The target is HipA, a bacterial serine/threonine-protein kinase, and the sequence used here may cover just one domain of it.

Target sequence: MRAAQVLYKGDVAGVLTQNNNGTFHFKYHEDWLSDPLKPSISLTLPKIQAEFYSETLFPFFYHLLPEGANKRLVCRTFRIDKDDEFGILLHTSKIDTIGAVTLQRI

The site is a patch of loops beside a short helical stretch, approached by an 88-residue minibinder.

Starting binder: MSLKEQAAELAKELIRLAREQGHEDEADIVKEIRFLVRYGDQFPGFMGSVKVVYRMPIAGIDRLMEKVPSLADKLEELKKLVMKLLAQ

A model of the two together, with the target as the first chain:
């Protein structure tokens, strides 16, 4: 099981977890969920729902992954399996901002 | 060009225009819309259906038109393309 805090513009918005069976869970932080001024982090992760489950990495996080040569560079540099999407996501957020979202490994 | 390709190309132009105007948050939203148009139908287990894939962008586009009036015409064009994808 691996988990990361998901920050939106520096504030903790929620937690992304990869379970031991390879499935994913995202849960909004309580303060983020209850604050009407905080946006949903994604069109597909609306705040009307506190928790989300997926067999594979959620589309929102998937679209933040590097592609092609950049993906190969990240995987080679950090010795990450190319199929380890969670690991790639964590290390990509360390190299450069991925829009308003950053991840911090717990 | 397919409807997906037309929508994706228009979204790419909107991302560039929004960033040029300093609307970085709105550009990021259009970037997610572009991804969903191109690849959203490959996530049926999470999304529930292809129709859910296209409904989310439509609501997002409406909000973007309010936030960035200068791009409203192009956003309306994008919305029409996404609505055609939803109707398929």
């Amino acid at each position: 099981m691996r988990a990361a805090q998901v920050l939106y513009k520096g504030d903790v918005a929620g937690v992304l977890t990869q379970n031991n069976n390879g499935t994913f869970h995202f849960k909004y932080h309580e303060d983020w969920l209850s604050d009407p001024l905080k946006p949903s982090i994604s069109l597909t992760l609306p705040k009307i729902q506190a928790e989300f489950y997926s067999e594979t990495l959620f589309p929102f996080f998937y679209h933040l992954l590097p592609e092609g040569a950049n993906k190969r560079l990240v995987c080679r540099t950090f010795r990450i399996d190319k199929d380890d999407e969670f690991g790639i996501l964590l290390h990509t957020s360390k190299i450069d901002t991925i829009g308003a979202v950053t991840l911090q490994r717990i | 060009m397919s409807l997906k390709e037309q929508a994706a190309e228009l979204a790419k132009e909107l991302i560039r225009l929004a960033r040029e105007q300093g609307h970085e948050d709105e550009a990021d939203i259009v970037k997610e819309i572009r991804f969903l148009v191109r690849y959203g139908d490959q996530f049926p287990g999470f999304m529930g259906s292809v129709k859910v894939v296209y409904r989310m962008p439509i609501a997002g586009i409406d909000r973007l038109m309010e936030k960035v009036p200068s791009l409203a015409d192009k956003l309306e064009e994008l919305k029409k393309l996404v609505m055609k994808l939803l109707a398929q």

At the start, the binder's second helix and the following loop cover target loop residues S42 to L45 and a ring-rich surface made of F58, P59, F60, Y62 and H63. Nothing here is measured: the structures are predictions, and each outcome is a computer model's judgment of them.

Each round makes two changes to the baseline, the best binder so far. Changes carry forward only when they establish a new baseline.

## Round 1

What comes of E32F with F43K? Binder E32, in helix 2, hydrogen-bonds to target S42 and the L43 backbone and touches F60 and H63. Binder F43, in the loop, rests against target P59 and Y62.

Result: The pair is predicted to be very harmful, and the binder cannot be placed reliably. Phenylalanine cannot make the glutamate's hydrogen bonds, and lysine puts charge where a ring lay, so either could be responsible.

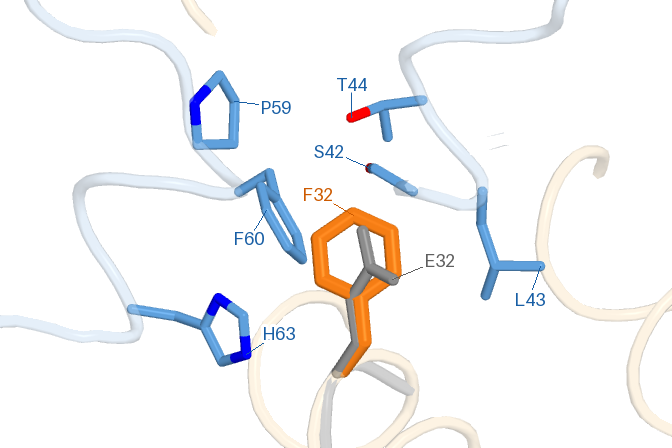
E32F is overlaid on the earlier pose, with the old side chain gray, the new one orange and target residues, including S42, L43 and F60, blue. Here and below, any dashes link polar atoms that lie close in one sampled model; the description keeps to bonds found in a majority of the models.

## Round 2

How do D25E and F43D fare? Binder D25, in helix 2, forms a salt bridge with target K9, while binder F43 covers target P59 and Y62.

Result: They are predicted to be very harmful. E25 keeps the bridge and lies against target K9, but D43 makes no lasting contact. The lost aromatic packing is the likelier cause.

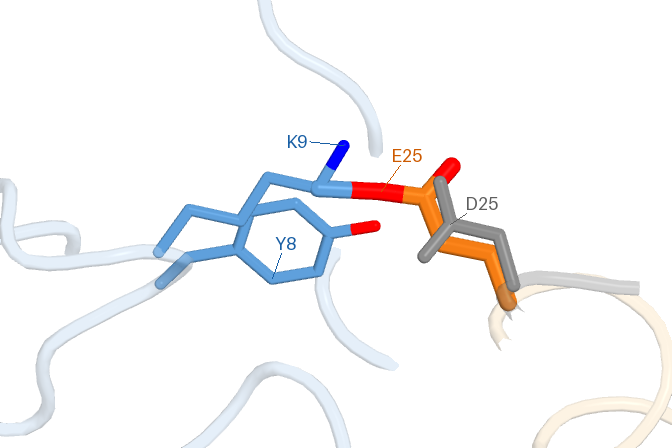
D25E is shown beside target Y8 and K9.

## Round 3

What if F35R accompanies F43L? Both phenylalanines touch target P59 and Y62, and F35, in helix 2, also meets target H63.

Result: This is predicted to be severely harmful, leaving no trustworthy pose. The target patch may prefer flat rings to a charged or branched chain.

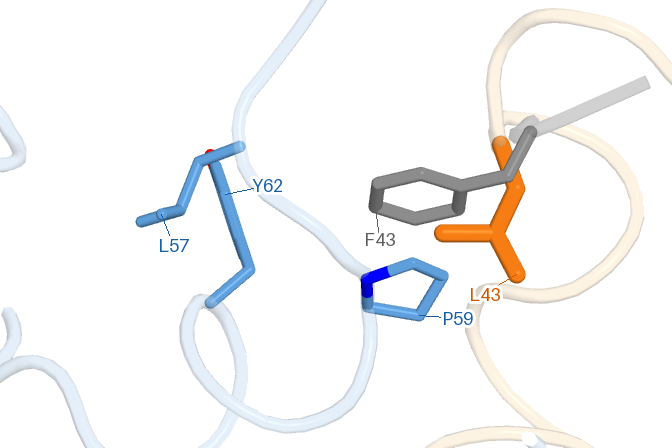
F43L is overlaid on the earlier pose near target L57, P59 and Y62.

## Round 4

What do D28L and F35W do? Binder D28, in helix 2, grazes target G99 and A100, and binder F35 sits against target P59, Y62 and H63.

Result: Together they are predicted to be very harmful. W35 keeps the same partners and L28 still brushes target A100, so the contacts do not explain the drop.

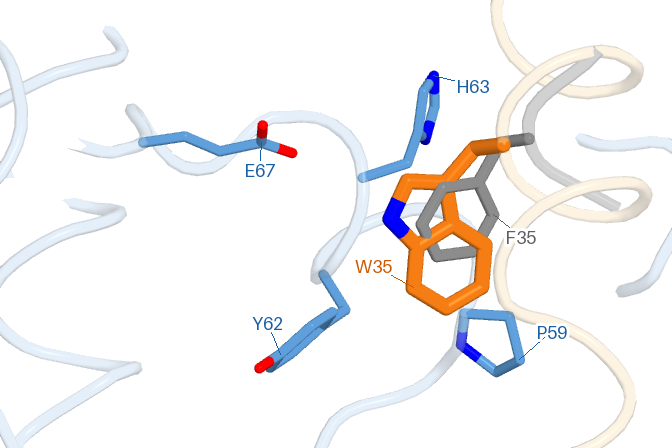
F35W appears with target P59, Y62, H63 and E67.

## Round 5

What follows from M47L and M56F? Binder M47, in the loop, touches target T44, and binder M56, in helix 3, touches target L43.

Result: The pair is predicted to be helpful, and both changes enter the baseline. L47 meets target T44 and P59, while F56 spans target L43 and T44. Less flexible hydrophobic side chains may fit this surface more snugly than methionine, though neither change can be credited alone.

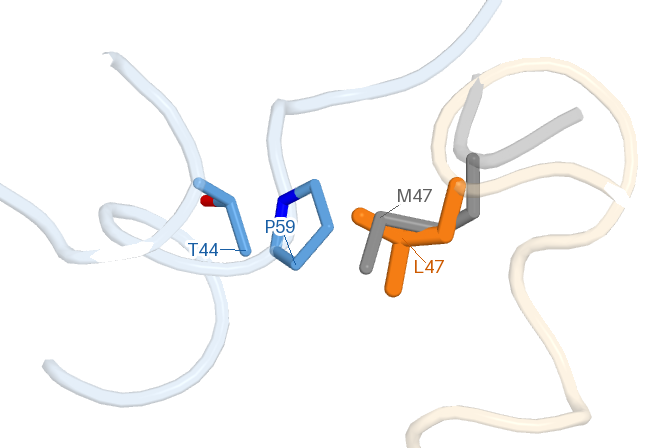
M47L is shown with target T44 and P59.

## Round 6

How does the binder respond to K31R and Y39K, both in helix 2? K31 lies against target H63, and Y39 has no regular partner.

Result: These changes are predicted to be helpful, making a new baseline. R31 stays against target H63, and K39 forms a salt bridge with target E67. That charge pair plausibly explains the gain, although the arginine may contribute.

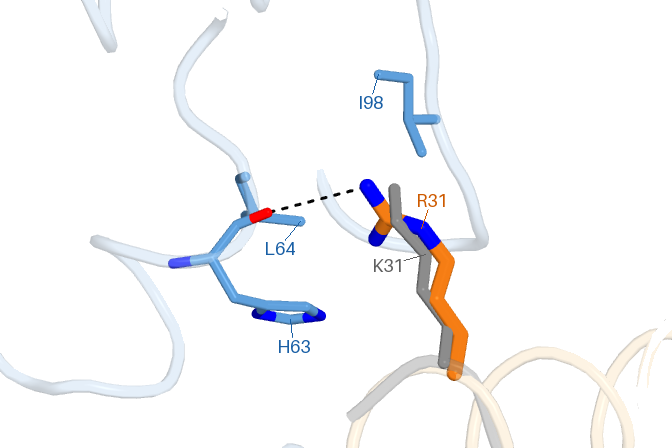
K31R appears beside target H63, L64 and I98.

## Round 7

What about H23R, in a binder loop, with A59G, in helix 3? Neither original residue keeps contact with the target.

Result: The pair is predicted to be harmless, performing about like the baseline, and is not adopted. The new residues also stay clear of the target, probably explaining the indifference.

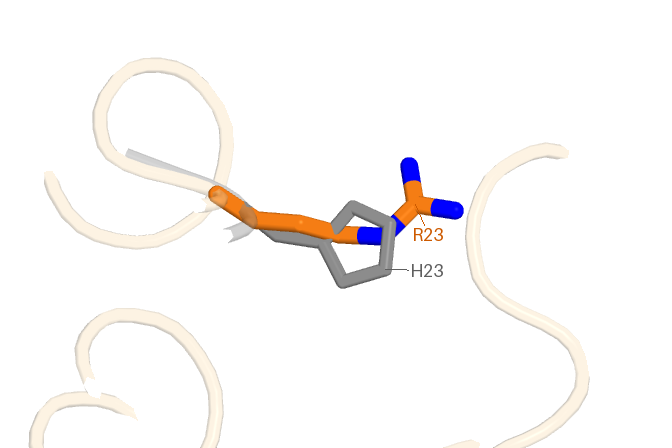
H23R is shown with no target residue near enough to draw.

## Round 8

What happens with P44L and R63Q? Binder P44, in the loop, has no stable target contact, and binder R63, in helix 3, only brushes target L43.

Result: The combination is predicted to be very harmful, and the pose becomes uncertain. Direct contacts do not explain this. The proline may shape the loop carrying binder F43 and F46.

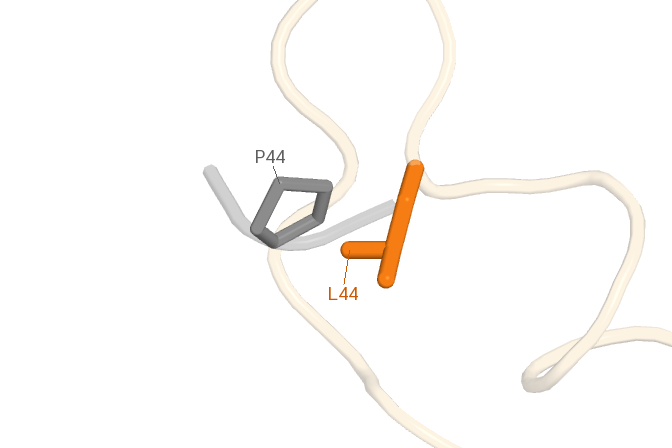
P44L is overlaid on the earlier pose, with no target residue close enough to show.

## Round 9

Where do F35D and G60S lead? Binder F35 covers target P59, Y62 and H63, while binder G60, in helix 3, skims target L43.

Result: They are predicted to be severely harmful, with no dependable placement of the binder. A short, charged aspartate is probably a poor substitute for a ring on this patch.

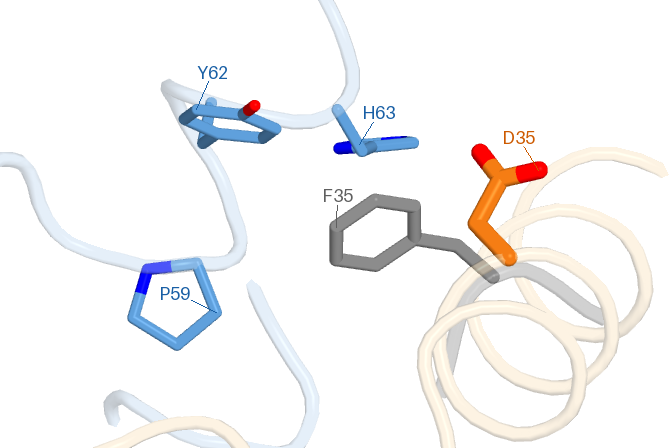
F35D is overlaid on the earlier pose beside target P59, Y62 and H63.

## Round 10

What is the effect of D28K with L47M, which restores the original methionine? Binder D28 grazes target G99 and A100, and binder L47 touches target T44 and P59.

Result: The effect is predicted to be very harmful. K28 settles against target G99 and A100, and binder F56 regains target L43, a contact absent from the current baseline. However, M47 loses target P59 and only skims T44. Looser packing there may be the cause, as may the reversed charge at binder position 28.

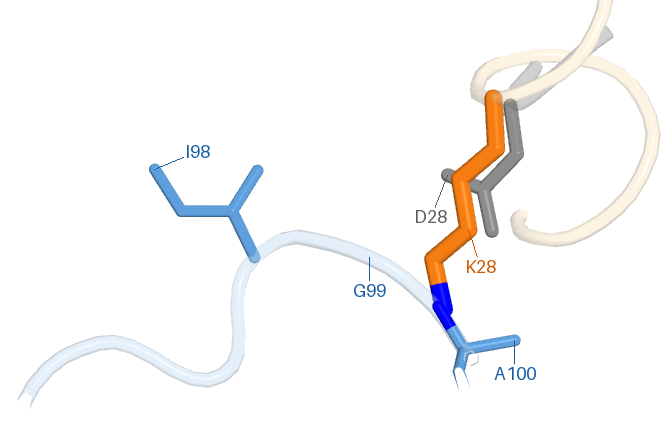
D28K is shown near target I98, G99 and A100.

## Round 11

How do E32Y and F43V turn out? Binder E32 hydrogen-bonds to target S42 and the L43 backbone, and binder F43 leans on target P59 and Y62.

Result: This pair is predicted to be very harmful, and no convincing pose emerges. Tyrosine probably cannot reproduce the glutamate's bonding geometry, and valine may be too short to replace a ring.

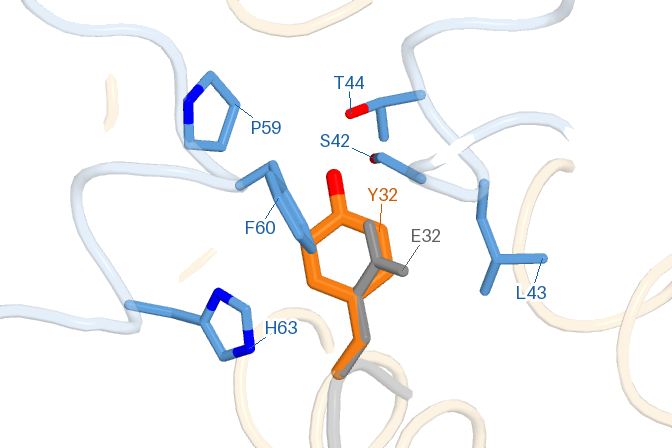
E32Y is overlaid on the earlier pose near target S42, L43, F60 and H63.

## Round 12

What if F35Y is paired with F46D? Binder F35 touches target P59, Y62 and H63. In the baseline, binder loop residue F46 nestles among target L45, F52, S54, F58 and P59.

Result: The pairing is predicted to be very harmful. D46 disengages, and Y35 retains only target H63. Binder F56 gains target L43, but binder K39 loses its salt bridge and binder L47 leaves target T44. Emptying the largely hydrophobic pocket probably accounts for part of the damage.

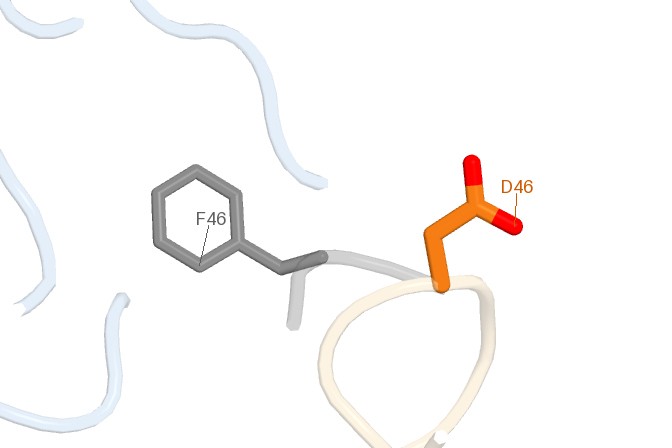
F46D is shown with the old binder overlaid on the new pose and no target residue within drawing range.

## Round 13

What do D25G and F35D bring? Binder D25 pairs with target K9, and binder F35 lies across target P59, Y62 and H63.

Result: They are predicted to be severely harmful, leaving the binder's position unresolved. The same outcome in round 9 points toward F35D, although glycine also removes a salt bridge and may loosen the helix.

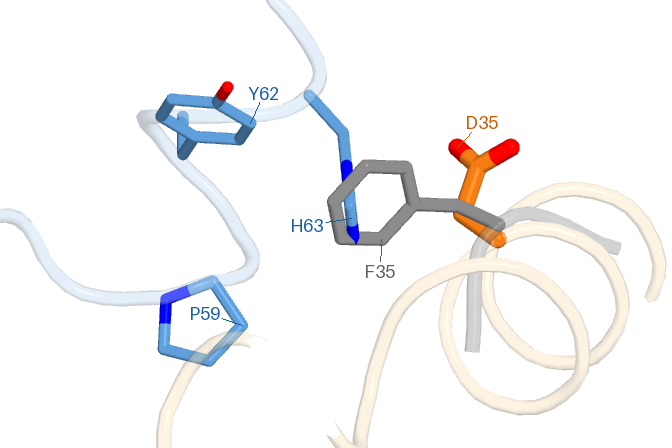
F35D appears with target P59, Y62 and H63.

## Round 14

How do L36Y and the reversion F56M compare with the baseline? Binder L36, in helix 2, and binder F56 both touch target T44.

Result: They are predicted to be harmful. Y36 hydrogen-bonds to target S42 and T44 and reaches P59, while M56 meets target T44 and P46. Other contacts also form, but binder K39 loses its salt bridge and binder F46 loses target F52 and S54. The larger tyrosine may gain its bonds at the expense of the surrounding fit.

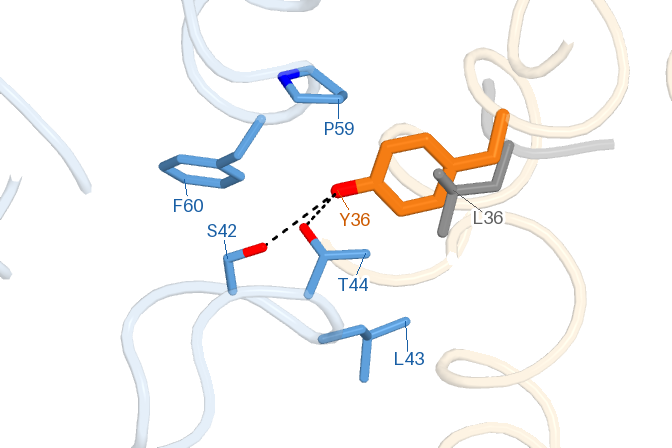
L36Y is shown among target S42, L43, T44, P59 and F60.

## Round 15

What comes of L47P with R63L? Binder L47 rests on target T44 and P59, and binder R63 lightly touches target L43.

Result: This is predicted to be harmful. Neither new residue holds a target contact, though binder F56 picks up target L43. Proline probably lacks leucine's reach and may also constrain the loop.

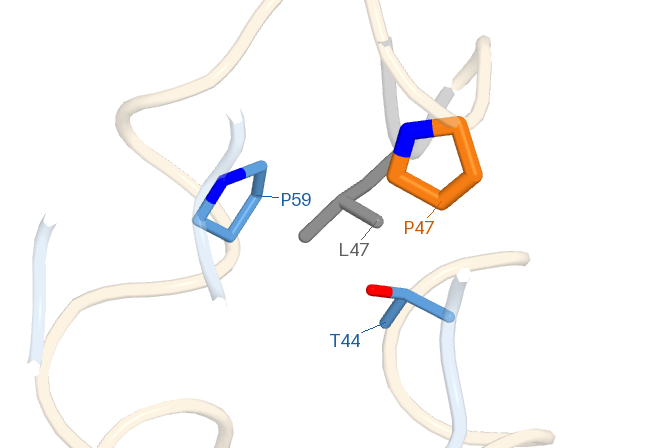
L47P appears beside target T44 and P59.

## Round 16

What happens when D28E joins F46G? Binder D28 skims target G99 and A100, while binder F46 occupies the pocket lined by target L45, F52, S54, F58 and P59.

Result: The two are predicted to be very harmful. E28 finds no lasting partner and G46 merely grazes target Y53 and S54, although binder F56 gains target L43. Glycine has no side chain to fill the pocket, which is the likely cost.

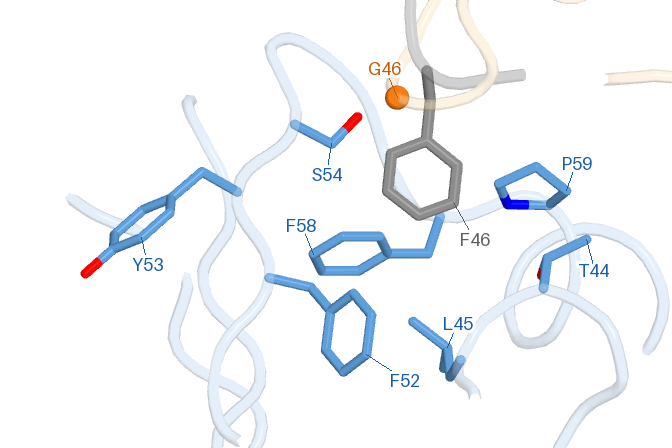
F46G is shown with target residues including L45, F52, S54, F58 and P59.

## Round 17

How about D28F and F46S at the same positions? Again, binder D28 only brushes target G99 and A100, and binder F46 sits in the pocket by target L45 and F58.

Result: These are predicted to be harmful, though less so than the previous pair. F28 contacts target F60, L64, I98, G99 and V101, and S46 hydrogen-bonds to target S54 and touches P59. Binder R31, E32 and F56 also gain contacts. The new hydrophobic packing may partly offset the missing F46 ring, but D28F is not tested alone.

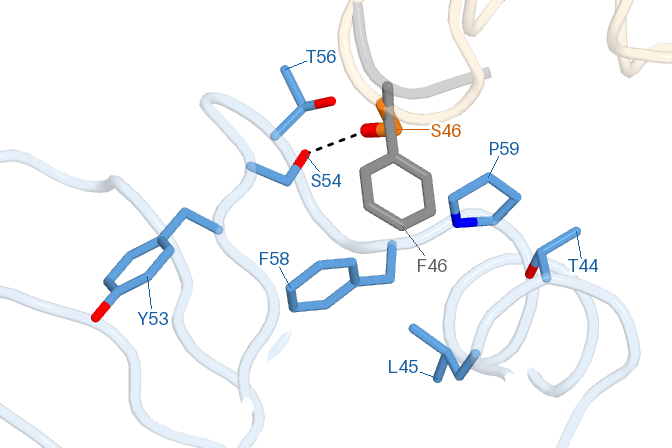
F46S appears with target residues including L45, S54, F58 and P59.

## Round 18

What do E32L and F43W do together? Binder E32 hydrogen-bonds to target S42 and the L43 backbone, and binder F43 meets target P59 and Y62.

Result: They are predicted to be very harmful, and the binder has no reliable placement. Leucine's side chain cannot hydrogen-bond, which may be reason enough, and tryptophan, though aromatic, may be too bulky.

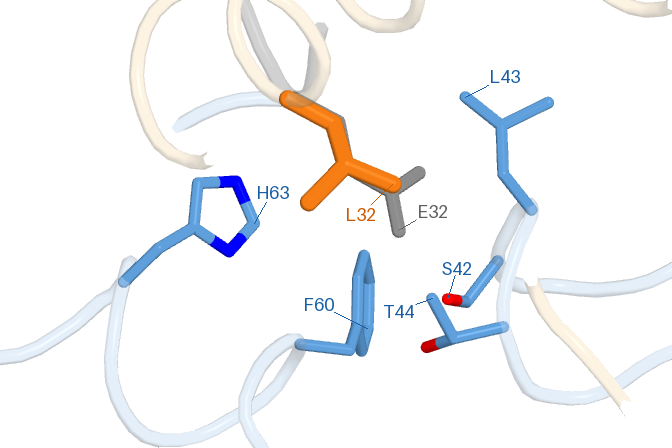
E32L is overlaid on the earlier pose near target S42, L43, T44, F60 and H63.

## Round 19

What follows from F35H and L47E? Binder F35 touches target P59, Y62 and H63, and binder L47 touches target T44 and P59.

Result: The pair is predicted to be very harmful. The binder shifts, with H35 keeping only target H63 and E47 making no consistent contact. Binder F46 loses target L45, F52 and S54, while binder F56 gains target L43. Polar replacements around target P59 seem to unsettle the neighbouring packing too.

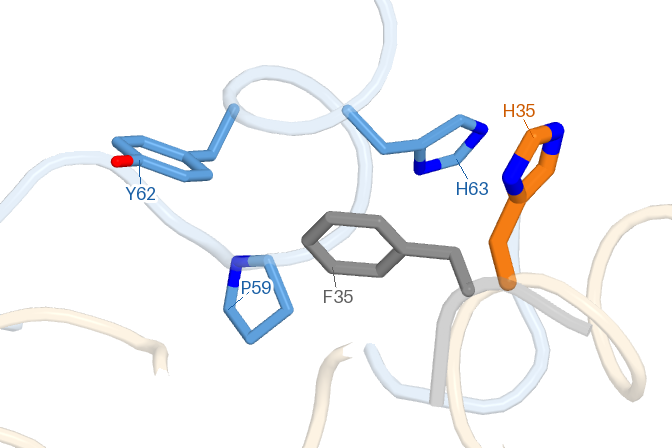
F35H is shown beside target P59, Y62 and H63.

## The final design

The best design is the baseline from round 6, carrying M47L, M56F, K31R and Y39K. It is predicted to be far better than the starting binder, and its interface is modelled with confidence.

Final binder: MSLKEQAAELAKELIRLAREQGHEDEADIVREIRFLVRKGDQFPGFLGSVKVVYRFPIAGIDRLMEKVPSLADKLEELKKLVMKLLAQ

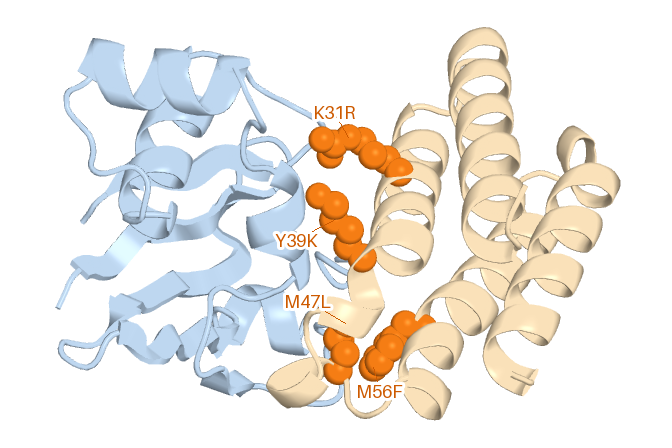
The final complex shows the target in pale blue and the binder in pale orange, with side chains that differ from the start as orange spheres.

## What does this target want from a binder?

The predictions favor a hydrophobic cluster around target P59. Binder F35 and F43 cover that proline and target Y62, binder F46 fills the pocket by target L45, F52 and F58, and binder L47 spans target T44 and P59. Nearby, binder L36 and F56 rest on target T44, and binder I29 and I33 on target L43.

They also favor well-placed polar partners: binder E32 for target S42 and the L43 backbone, an acid at binder position 25 for target K9, binder K39 for target E67, and binder R31 against target H63.

The predictions argue against charged or small residues in place of the three clustered phenylalanines, and even other rings at binder positions 35 and 43 appear only in losing designs. The same holds for aromatic or aliphatic replacements of binder E32, tyrosine at 36, the loss of leucine at 47 and the loss of proline at 44. Because every change comes with a partner, these single-position preferences remain inferences. Overall, new contacts appear to help when the existing packing and hydrogen bonds stay largely intact.